Refining a minibinder against a Brevibacillus WYL domain-containing protein

The target is a WYL domain-containing protein from Brevibacillus, or possibly one domain of it: MIQELRRYAARQQAVEIIYLKKDGEASRRTIRVVHIDGNKGSLKAYCYRRKAYRVFVLENILAIAPVSGYFAG

The starting design is an 85-residue minibinder: MKFIFANKKSLSKKLRKLYRKYKKNIPKIYRKAKKKVKKLGKKASPISIEAVKFYEKLKNDPNAEIEIALILIILVVIIKDDDDD

The two are predicted to dock like this:
């Protein structure tokens, strides 16, 4: 998974993820990965709908898939 | 271009709790998710399409409990599919 996320980040490819939140519920997010910290197991990404950067815990990402139609900036 | 499930050796406490919450309703959840993906057709998200496919392949595999739990949680998200406001 981390290697695939690194590839998507390098290509500036938007991805859809299923993310396990701190409250114990899961949600679907569309993001553009900016930076991956493999040592901390964290990922910084731009969330397209919130127009904001977020930090995600890699362990809590349950699935990823690429999505089209988003600009890299 | 690729759909990827998380590759987990065991379920965390949070994942086990979600799995327990939904596991007795798996047939209903699967039917709802499958119906939604079929209705959306090509507009369905790639994660939605693949989750339905993987559940059908794994539902009778006694060694795939972790994978089935992850898929179930994804199917629940597909059914609920509201963005954060």
């Amino acid at each position: 998974m981390i290697q695939e996320l690194r590839r998507y980040a390098a290509r500036q490819q938007a991805v859809e993820i299923i993310y396990l939140k701190k409250d114990g519920e899961a949600s679907r997010r569309t993001i553009r990965v900016v930076h991956i910290d493999g040592n901390k197991g964290s990922l910084k990404a731009y969330c397209y709908r919130r127009k904001a950067y977020r930090v995600f815990v890699l362990e809590n990402i349950l699935a990823i898939a690429p999505v089209s139609g988003y600009f890299a900036g | 271009m690729k759909f990827i499930f998380a590759n987990k050796k065991s379920l965390s406490k949070k994942l086990r709790k979600l799995y327990r919450k939904y596991k007795k309703n798996i047939p209903k959840i699967y039917r709802k998710a499958k119906k939604k993906v079929k209705k959306l057709g090509k507009k369905a998200s790639p994660i939605s399409i693949e989750a339905v496919k993987f559940y059908e392949k794994l539902k009778n595999d006694p060694n795939a409990e972790i994978e089935i739990a992850l898929i179930l949680i994804i199917l629940v998200v597909i059914i609920k599919d509201d963005d954060d406001d």

The site consists mostly of target strands. In the binder's opening loop, Ile4 and Ala6 form backbone hydrogen bonds with target Ile64 and Leu62. Binder Lys14 and Leu15, in the first helix, rest against target Leu20, while Ile47 in the third helix and Ile74 and Val77 in the fourth cover target Ile18.

All structures and binding outcomes here are computed rather than measured. Each variant is built on and compared with the baseline, the best design so far, and only an improvement is carried forward.

Should the binder carry K21W, its predicted affinity falls. Binder Lys21, in the first helix, forms a salt bridge with target Glu25, which tryptophan cannot do. That loss may be responsible, but the variant has no reliable modelled pose to inspect.

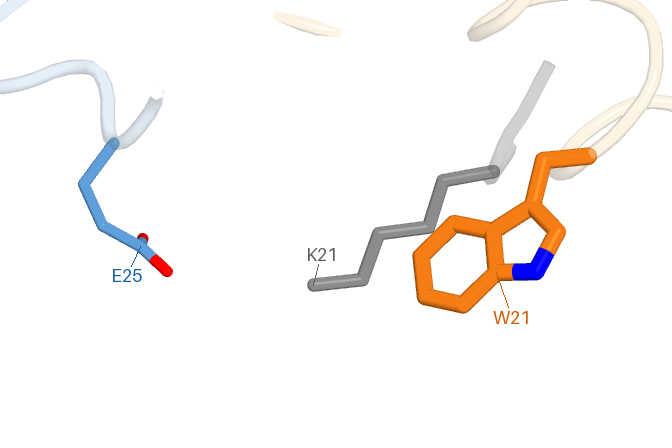
K21W beside target Glu25, with the old side chain in gray, the new one in orange and target residues in blue. In every panel, a dashed line is a polar contact in that particular model; the text goes by what most predictions agree on, which may be fewer bonds.

Think of I4F/V77M as a large downgrade to predicted binding. Binder Ile4 lies against target Glu4 and Ile64, and binder Val77 nestles among target Ile18, Ala26, Ser27 and Arg28. Larger side chains may not fit these spots, but the variant's placement is uncertain and neither change can be blamed alone.

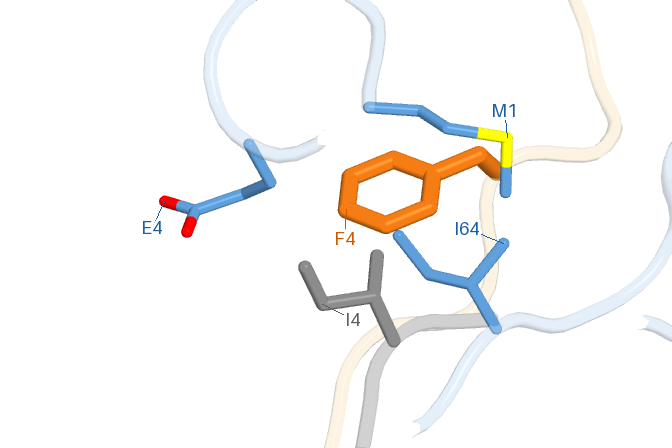
I4F with target Met1, Glu4 and Ile64.

In a word, the prediction for M1Q/L15I is neutral. The binder's first residue only grazes target Tyr8 before and after. At binder position 15, isoleucine loosens leucine's contact with target Leu20 and Leu62, which appears tolerable in this pairing.

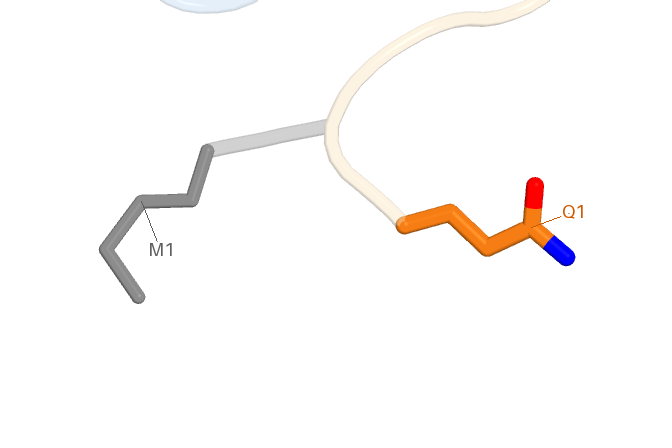
M1Q, with no target residue near enough to show.

Should the binder carry F5L, its predicted affinity rises, and this becomes the baseline. Both side chains at this loop position only brush target Met1, Leu62 and Ala63. Binder Pro46 and Ile47 lose packing against target Ala65 and Ala63, respectively, so the contacts do not explain the gain.

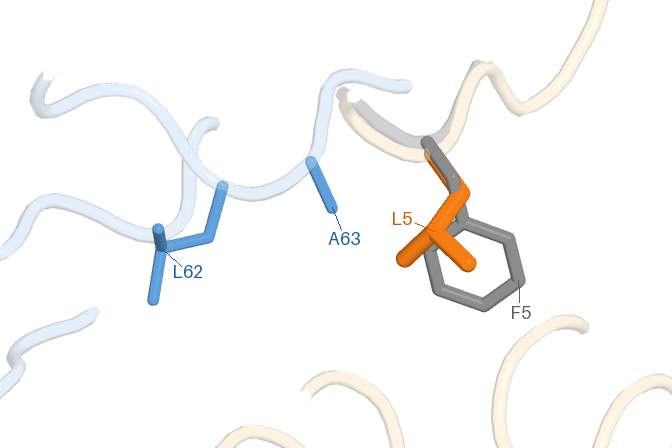
F5L with target Leu62 and Ala63.

Think of I74A as neutral for predicted binding. Binder Ile74 touches target Ile18 and Ala63, and alanine retains Ile18 while binder Ile47 picks up Ala63, perhaps compensating. The salt bridge from binder Lys21 to target Glu25 also disappears, suggesting that its loss alone may not explain K21W.

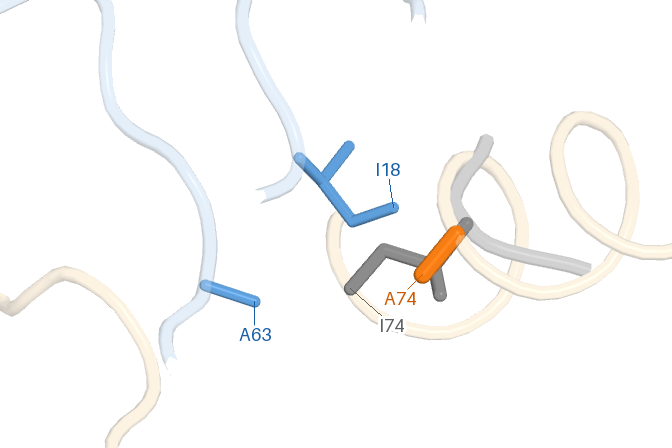
I74A with target Ile18 and Ala63.

Summed up in a word, predicted binding with K14I is worse. Binder Lys14 leans on target Leu20 and Gly24 and hydrogen-bonds to the backbone of target Lys22. Isoleucine keeps only the Leu20 contact, and binder Leu15 loses its packing too. Lysine probably suits this spot because it combines a long hydrocarbon stem with a hydrogen-bonding tip.

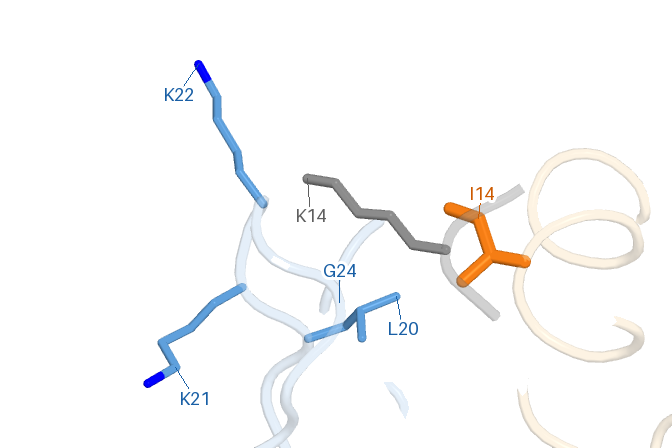
K14I with target Leu20, Lys21, Lys22 and Gly24.

Should the binder carry M1N, its modelled affinity rises, giving a new baseline. Methionine at this point lies against target Tyr8, Gln13 and Pro66, whereas asparagine only skims Pro66. A polar residue may suit the chain's end, though the contacts offer no clear reason.

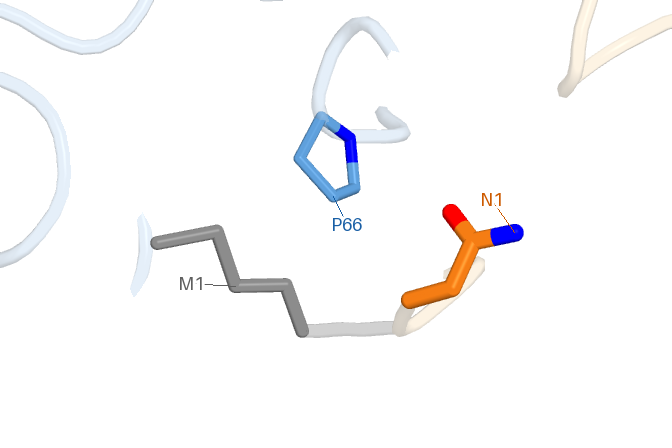
M1N with target Pro66.

Think of N1V as a severe downgrade to predicted binding. Valine settles against target Ala65, and the loop slips by two residues: binder Lys2 and Ile4 take over the backbone bonds to target Ile64 and Leu62 from binder Ile4 and Ala6. A hydrophobic, strand-favoring residue here may encourage a poorer alignment.

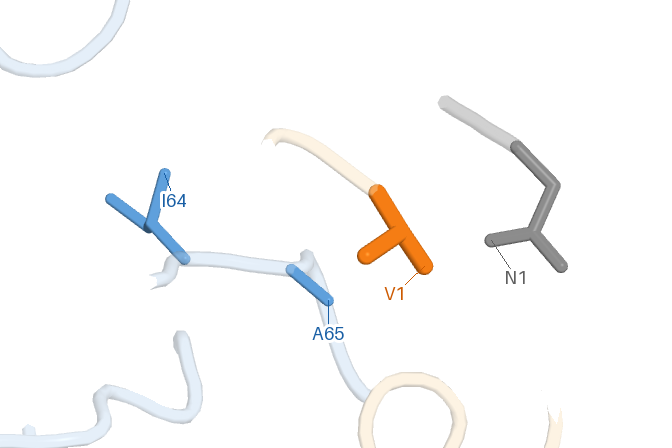
N1V with target Ile64 and Ala65.

The one-word prediction for N1Q is neutral. Glutamine reaches target Pro66 more fully than asparagine does, without evident benefit. Either amide seems acceptable, and the baseline keeps Asn1.

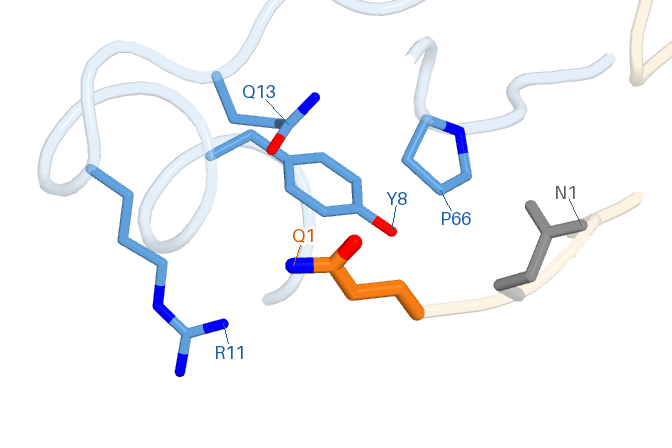
N1Q with target Tyr8, Arg11, Gln13 and Pro66.

Should the binder carry K8P/L15I, its predicted affinity falls sharply. Binder Lys8, in the opening loop, holds target Glu59 through a salt bridge and a hydrogen bond to its backbone. Neither new residue keeps a lasting target contact, and binder Lys14 loses its bond to target Lys22. Since L15I is tolerated alongside M1Q, rigid, uncharged proline is the likelier cause, though it is not tested alone.

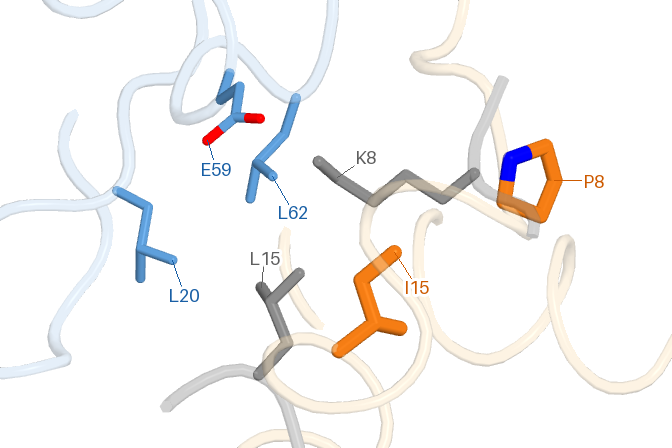
K8P/L15I with target Leu20, Glu59 and Leu62.

Think of D84E as a neutral change for modelled binding. Asp84, in the binder's tail, forms a salt bridge with target Arg49, while the longer glutamate finds no regular partner. That bridge appears dispensable.

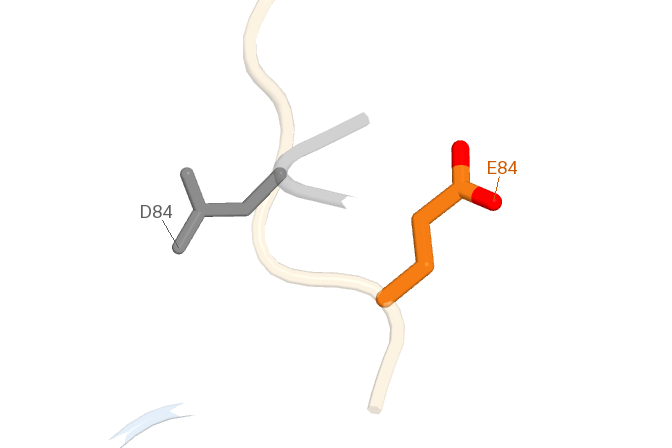
D84E, with no target residue near enough to show.

In a word, D85Y is predicted to be neutral. The binder's last residue goes from a glancing contact with target Arg49 to no persistent contact, so the aromatic ring apparently has nothing to settle on.

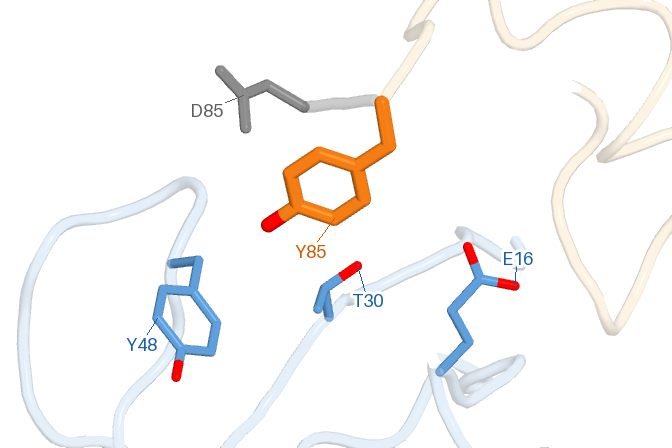
D85Y with target Glu16, Thr30 and Tyr48.

Should the binder carry D81S, its affinity is expected to hold steady. Asp81, in the binder's fourth helix, lies against target Arg28 and forms a salt bridge with it. Serine hydrogen-bonds to that arginine instead, and binder Ser45 adds a bond to it, which may offset the lost charge pair.

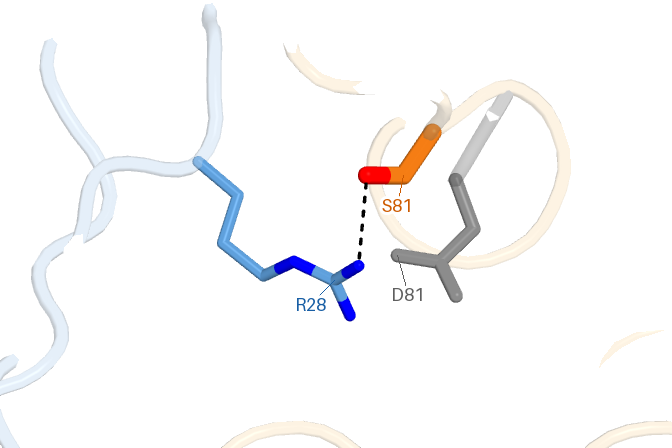
D81S with target Arg28.

Think of S45K/P46I as an upgrade to predicted binding, and both changes join the baseline. In the binder's third helix, Ile46 packs against target Ala65, Pro66 and Ser68, a stretch that proline hardly reaches. In the adjoining loop, binder Lys45 trades serine's hydrogen bond to target Glu16 for packing, and brings its positive charge near target Arg28. The added nonpolar contact may outweigh that repulsion, but the two changes are not tested separately.

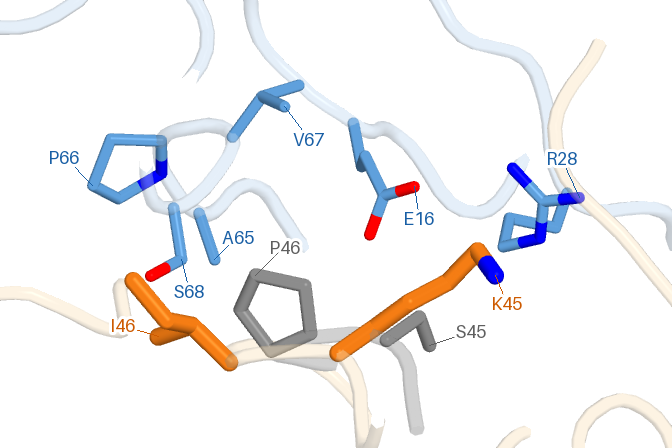
S45K/P46I with target Glu16, Arg28, Ala65, Pro66, Val67 and Ser68.

Summed up in a word, predicted binding with D84H is better, and the baseline adopts it. Binder Asp84 now only brushes target Arg28, and histidine has no lasting partner. However, binder Asp81 gains a salt bridge with target Arg49. Removing a competing negative charge, which D84E retains, may allow that pairing.

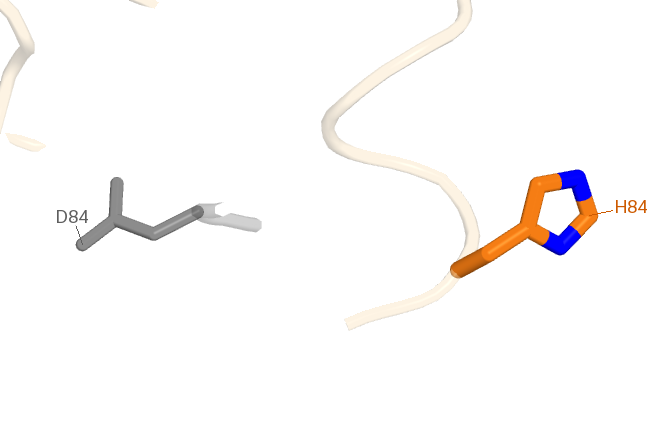
D84H, with no target residue near enough to show.

Should the binder carry A6Y, its predicted affinity falls steeply. Tyrosine keeps alanine's backbone bond and packing with target Leu62 and extends to target Met1 and Ile64. Binder Ile4 loses its packing against those same two residues, and binder Lys14 loses its bond to target Lys22. The ring seems to displace a useful neighbor, and new contacts from binder Lys8 do not make up for it.

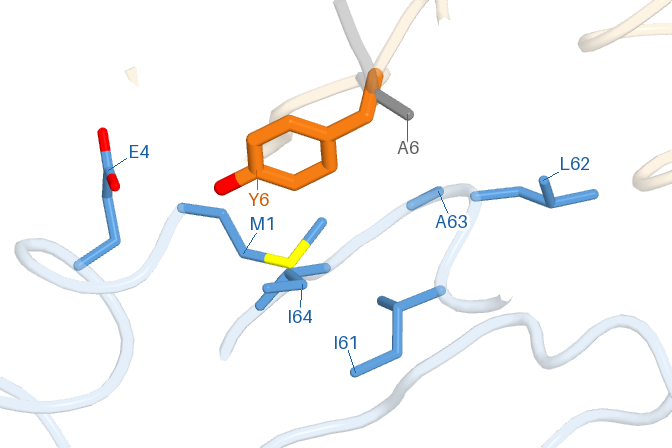
A6Y with target Met1, Glu4, Ile61, Leu62, Ala63 and Ile64.

Think of L5K/K14A as a major downgrade to predicted binding. Where binder Leu5 makes only light contact, Lys5 pairs its backbone with target Leu62, and binder Phe3 replaces Ile4 in bonding to target Ile64, a slip of one residue. Binder Ala14 loses lysine's hydrogen bond and scarcely reaches target Leu20. Either change, or both, could be responsible.

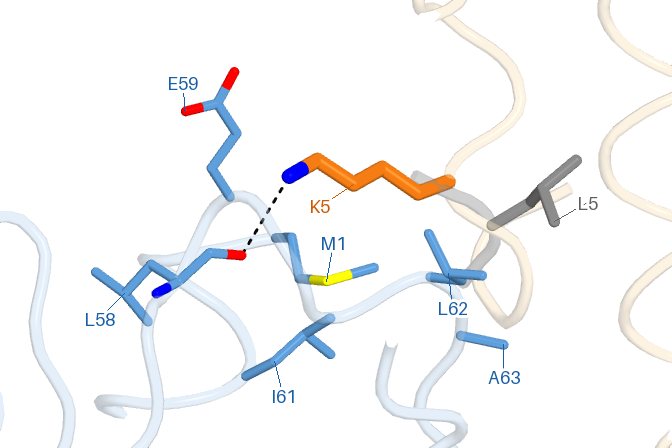
L5K with target Met1, Leu58, Glu59, Ile61, Leu62 and Ala63.

The best design carries M1N/F5L/S45K/P46I/D84H. It is predicted to bind far better than the starting design, and its interface is modelled with confidence.

Its sequence is: NKFILANKKSLSKKLRKLYRKYKKNIPKIYRKAKKKVKKLGKKAKIISIEAVKFYEKLKNDPNAEIEIALILIILVVIIKDDDHD

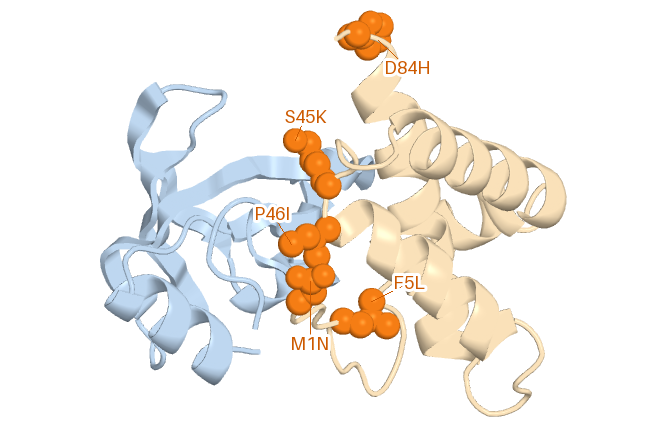
The whole final complex, with the target in pale blue, the binder in pale orange and side chains that differ from the start as orange spheres.

The predictions favor a binder whose Ile4 and Ala6 pair their backbones with target Ile64 and Leu62, with position 6 kept small, leucine at 5 and a polar amide at 1. They favor lysines at binder positions 8 and 14, reaching target Glu59 and the backbone of target Lys22. Aliphatic side chains carry much of the rest: binder Leu15 on target Leu20 and Leu62, binder Ile47, Ile74 and Val77 around target Ile18, and binder Ile46, introduced with Lys45, on target Ala65 and Pro66. Binder position 74 tolerates alanine, position 81 accepts aspartate or serine opposite target Arg28, and position 84 does better with histidine than with an acid.

The predictions argue against valine at binder position 1, bulky aromatics at 6 or 21, and giving up Lys14, and probably Lys8 as well. Extra contacts are not enough when they displace a neighbor or shift the opening loop along the target's strand.